Designing a minibinder for the methyltransferase RsmD

A tyrosine, set among lysines on a helix, is the only aromatic residue in this site on 16S rRNA (guanine(966)-N(2))-methyltransferase RsmD from Flavobacteriales. The site spans that helix and a nearby loop, and a 65-residue minibinder meets it with two helices. All structures and outcomes here are predictions from modeled interfaces, not measurements.

Target: MRIIGGKYRGKKLPVSNKLDLRPTTDFAKESLFNLLMNRKDIHDIHFLDIFSGTGNISYELISRGASSGRCVDISLASHKYREKLIAILDMKGELRSIKSEGLKFLRRTTDSYDIIFADPPYNYEHIHEIPRIVFQRELLKANGLLILEHSEDHTFEKDPHFIEHKRYGRVNFSFFKHE

Starting binder: QLTPSERIERRLEREAEEAWAELDEVEEEEEREGGGSSATRRRLREAAEALEEAFDRLFSFYLRQ

Computed backbone of the complex, before any changes:
Amino acid sequence: MRIIGGKYRGKKLPVSNKLDLRPTTDFAKESLFNLLMNRKDIHDIHFLDIFSGTGNISYELISRGASSGRCVDISLASHKYREKLIAILDMKGELRSIKSEGLKFLRRTTDSYDIIFADPPYNYEHIHEIPRIVFQRELLKANGLLILEHSEDHTFEKDPHFIEHKRYGRVNFSFFKHE
Amino acid sequence: QLTPSERIERRLEREAEEAWAELDEVEEEEEREGGGSSATRRRLREAAEALEEAFDRLFSFYLRQ
């Protein structure tokens, strides 16, 4: 797996696709960031990556100029992996790894974010709670985006904050924002 | 055909993958037990240490490339 753009473009990460139990494919990641760069300036943003796994999206955001972020996952193994990679990539000044259940973190965080990215497990029973909590607690800054990765079995078109759905192969992204 | 360096990298990746899966499994068992016994806590510590060692080998090799 490889960082696609920015300061660390082309850097190979030392983890196979098998370690990333929920990998966003390189194609889907490239497509997501192409879309995102057309909509939002990533320079100097503060982001949240919940259900972050190996931290793939977080490293890409930092590489492309994000100033700070939090990457959150319930797995101790993924937290240890992210801590190692953050040190190796010299991202300790920008990116903090946190071991926590995703909804618990959303209910307790005292920050607001320019981007919240969420890639919950395939059969995550509480997937609709993610936008509900984000908007009830006003976790997005002005012009902030929530990006939710999900399977084709879910739709969010009726959510009042939903703005768009994009599909890249088997990967689906739904986008949400405040008015 | 893999180079000697690529064969070493794949082996280290497999070892890290196995330790990762074991730690996740032990962590899930501990949650099912509602905090776990002293035996389960010991297994969790041992699995975490094994993963740390596997990561140290993998990342040290990666940094030398």

Initially, binder helix 1 lays W20 against that tyrosine, Y81, and reaches target S75 and K99 with D24 and E27. On binder helix 2, F55 and F59 also meet the tyrosine, while E52 and D56 pair with lysines. Each trial mutates the parent, the best binder so far, and is compared with it.

1. E9N+W20F+F59I underperforms badly in silico. The binder adopts a different pose, and N9 lacks the salt bridge to target K12. F20 now lies against target P14, L85 and I88, formerly partners of F59, while I59 meets target L19 and Y81. Shrinking two aromatics together may remove the shape that sets the orientation.

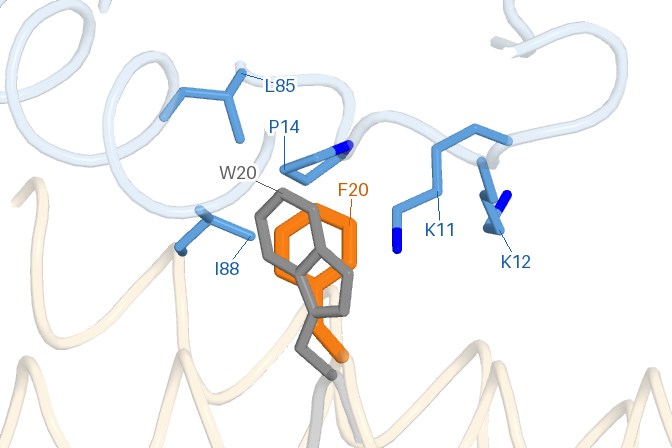
W20F near target K11, P14, L85 and I88, with the old binder laid onto the new pose (old side chain gray, new orange, target blue). The close-ups each come from a single predicted structure, whose polar contacts are dashed; the text counts only contacts that most of the models share.

2. E27L+A48D+L58Y is predicted to be very harmful. Leucine 27 touches target L76 but cannot replace the glutamate's hydrogen bond to that backbone or its salt bridge to target K99. D48 gains a salt bridge to target K80, and Y58 a hydrogen bond to the target's V15 backbone, apparently too little compensation.

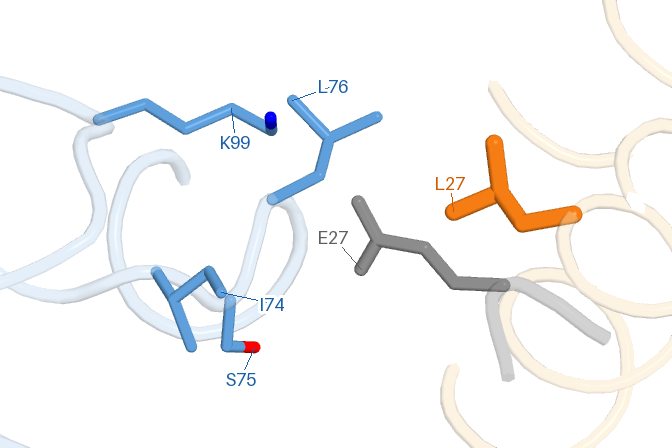
E27L beside target S75, L76 and K99.

3. W20A+E52D+Y62V is predicted to be harmless but no improvement, so the parent stays. Alanine gives up the tryptophan's broad packing, D52 keeps only the bridge to target K80, and V62 loses the hydrogen bond to the target's K12 backbone. New helix 1 contacts with target K18, including a salt bridge from D24, may offset these losses.

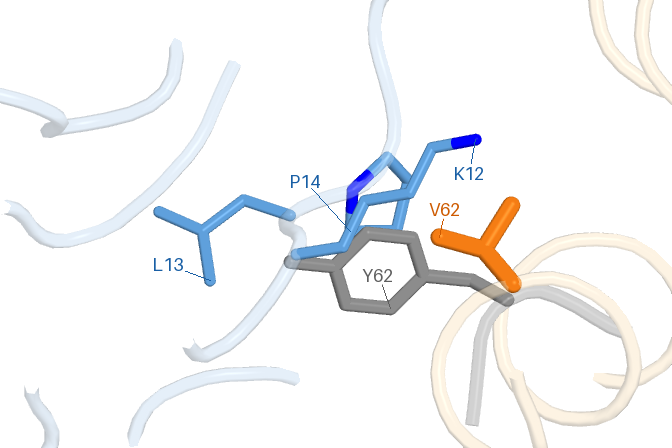
Y62V with target K12, L13 and P14, the old binder laid onto the new pose.

4. E27D+F55L+D56E underperforms in silico. Both exchanged acids keep their salt bridges, but L55 no longer reaches target K80, and binder E52 loses its bridge to that lysine. Polar links to target K12 also disappear. Leucine may fill the ring's space poorly, although its effect is not isolated.

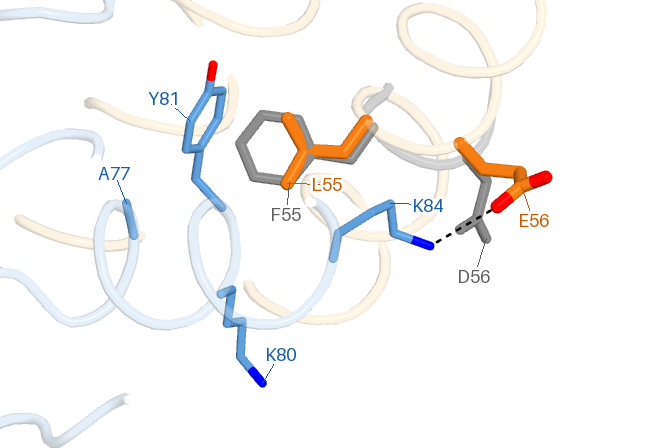
F55L+D56E against target K80, Y81 and K84.

5. For L23Q+E31K+F55K, the prediction is severe harm. No reliable pose emerges, so the new contacts are unknown. In the parent, L23 covers target L76 and A77, and F55 sits among target K80, Y81 and K84. Polar replacements probably spoil this packing, and K55 would face like charges.

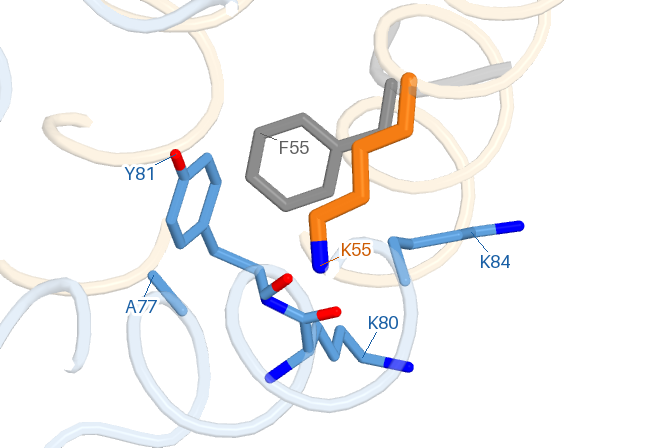
F55K laid onto the parent's pose, near target K80, Y81 and K84.

6. D24N+E27R+L58Y falls far below the parent in silico, and its placement is uncertain. It removes the helix 1 acids that hydrogen-bond to target S75 and the L76 backbone. Arginine also puts a positive charge where E27 pairs with target K99, so repulsion is a plausible contributor.

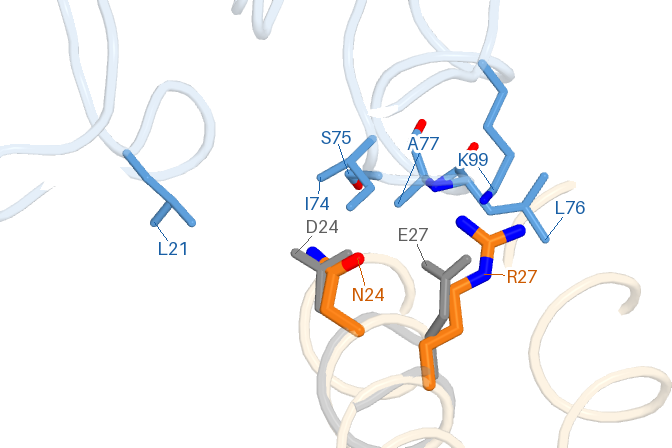
D24N+E27R laid onto the parent's pose, near target S75, L76 and K99.

7. L23M+E52D+F55M is predicted to be harmful. Both methionines retain their predecessors' partners, while D52 loses the bridge to target K84 and binder L63 leaves target I88. These modest changes explain little, though flexible methionine may cost more to hold in place than a ring.

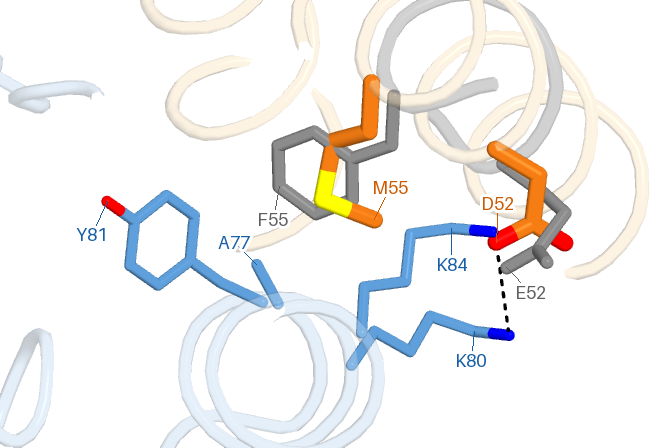
E52D+F55M against target K80, Y81 and K84.

8. E13Q+E52D+L63F outperforms the parent in silico and replaces it. Near the end of helix 2, L63 touches only target I88, whereas F63 spreads across target K11, P14, L85 and I88. Q13 only grazes the target, and D52 pairs with target K80. Fuller coverage of the largely nonpolar patch between loop and helix is the likeliest explanation, though the three mutations are not separated.

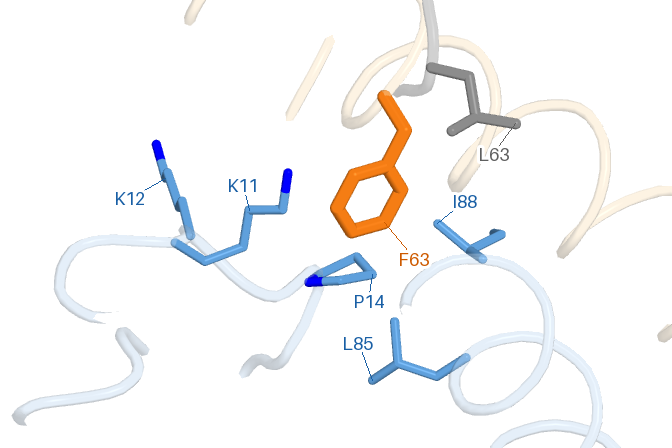
L63F among target K11, P14, L85 and I88.

9. D24A+E27K+F55R heavily underperforms the new parent in silico and yields no trustworthy pose. Alanine cannot supply the side-chain hydrogen bond to target S75, K27 would face target K99, and R55 would lie near target K80 and K84. Added positive charge again seems ill suited to this surface.

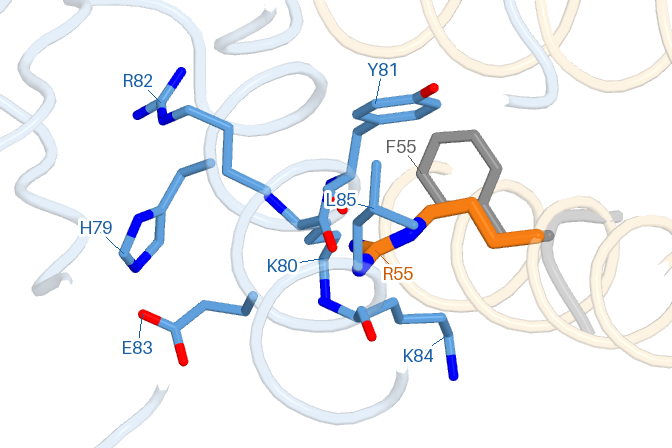
F55R laid onto the parent's pose, near target K80, Y81 and K84.

10. Q13Y+A16Y+A48Y is predicted to do great harm. Each tyrosine finds a partner on the target: Y13 hydrogen-bonds to the V15 backbone, Y16 covers P14 through S16, and Y48 leans on K80. However, binder L23 loses target L76, and binder D24 its hydrogen bond to target S75. The added bulk may lever helix 1 away from more useful contacts.

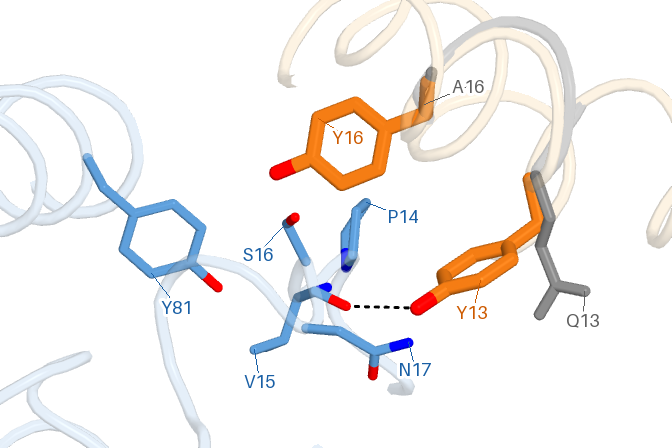
Q13Y+A16Y along target P14, V15 and S16, the old binder laid onto the new pose.

11. With E17I+F59Q+Y62F, the design underperforms sharply in silico and cannot be placed with confidence. The parent's F59 rests on target P14, Y81, K84 and I88, a largely hydrocarbon surface that glutamine probably suits poorly. Losing the acid beside target K18, or the hydroxyl of binder Y62, may also matter.

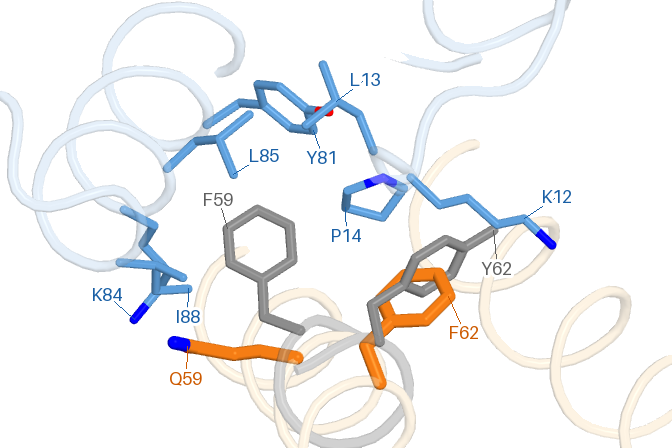
F59Q+Y62F laid onto the parent's pose, near target K12, P14, Y81 and I88.

12. E17M+W20H+D24I is predicted to be strongly harmful. M17 and H20 keep only some of the earlier packing, and I24 makes no lasting contact where aspartate hydrogen-bonds to target S75. Nearby, binder E27 loses its polar links to target L76 and K99, suggesting that this cluster of contacts works as a unit.

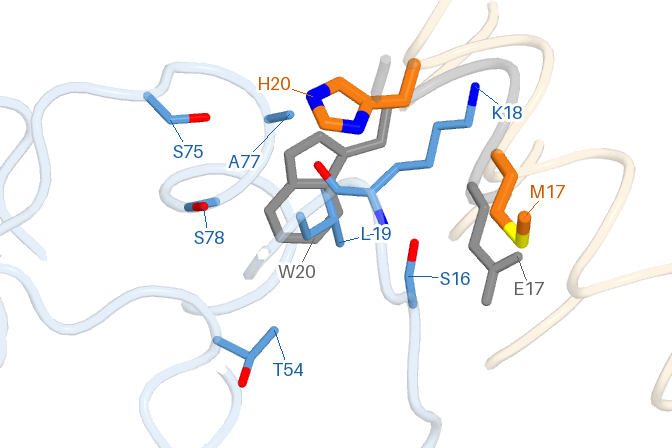
E17M+W20H beside target K18, L19 and A77.

13. E17D+W20A+E27D is predicted to be helpful and is carried forward as the parent. The shorter D17 hydrogen-bonds to target S16 and the backbone of target N17 and K18, while D27 keeps the bridge to target K99. A20 makes little contact, but binder A21 and D24 now engage target K18, as in trial 3. Removing the tryptophan may let the loop settle against helix 1, although no mutation can take sole credit.

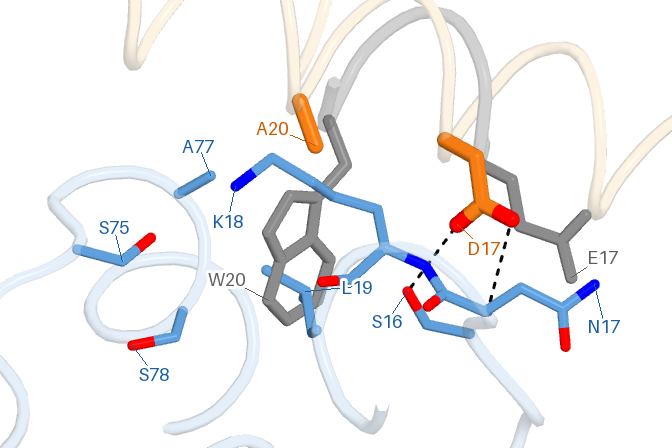
E17D+W20A beside target S16, N17, K18 and L19.

14. A21F+D24E+F63L underperforms this parent in silico. F21 finds no partner beyond target K18, and E24 keeps its hydrogen bonds but loses the salt bridge to that lysine. L63 retreats to target I88 alone. This mirrors trial 8 and supports, without proving, the value of a ring at position 63.

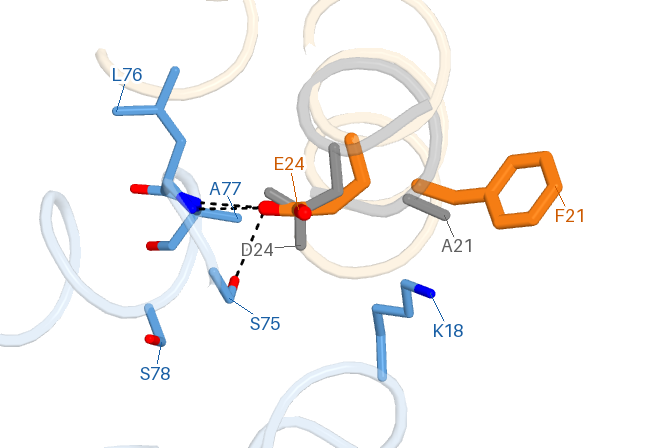
A21F+D24E near target K18, S75, L76 and A77.

15. I8E+A21E+A48E comes out about level in silico, and the parent is kept. Position 8 has no lasting target contact before or after. E21 and E48 rest against target K18 and K80, respectively, without forming salt bridges, which suggests that extra negative charge alone adds little.

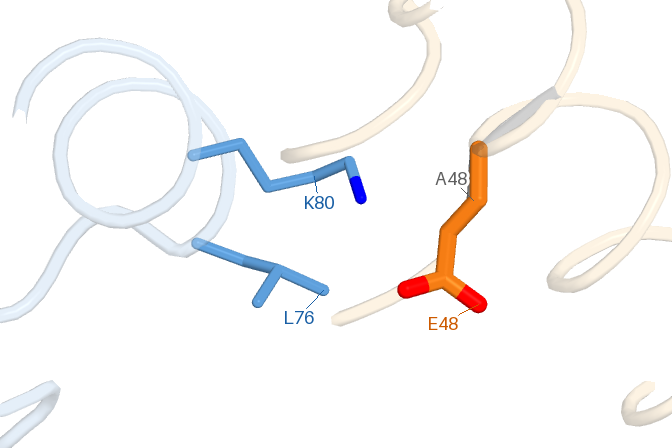
A48E with target L76 and K80.

The best design is that of trial 13, which carries E13Q+E17D+W20A+E27D+E52D+L63F. It outperforms the starting binder in silico, and its interface is predicted with confidence.

Final binder: QLTPSERIERRLQREADEAAAELDEVDEEEEREGGGSSATRRRLREAAEALDEAFDRLFSFYFRQ

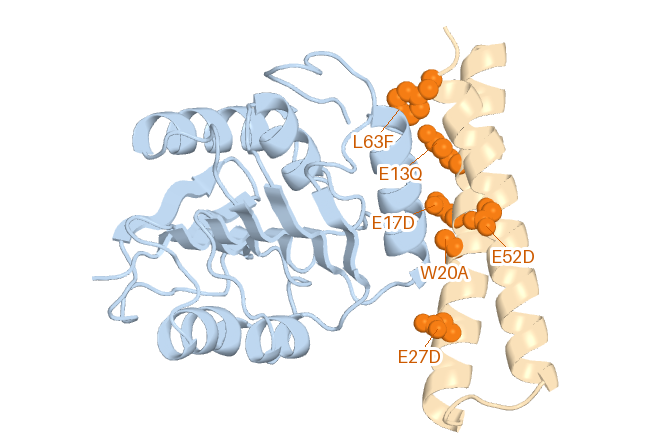
The final complex, with the target pale blue, the binder pale orange and side chains that differ from the start as orange spheres.

Because every trial combines mutations, preferences at single positions are inferences. On binder helix 2, the predictions favor aromatic rings: F55 among target K80, Y81 and K84, and F59 and F63 over target P14, L85 and I88. Binder L58 and Y62 add cover at target P14, while binder D52 and D56 pair with target K80 and K84.

On helix 1, they favor short acids: D17 at the target's S16 to K18 loop, D24 between target K18 and S75, and D27 facing target K99, where glutamate also serves. Binder L23 supplies nonpolar packing on target L76 and A77, and alanine suffices at position 20 in this setting. The predictions disfavor positive charge at binder positions 27 and 55, loss of the rings at 55 and 59, replacement of D24, and bulky additions that gain contacts at the expense of established ones.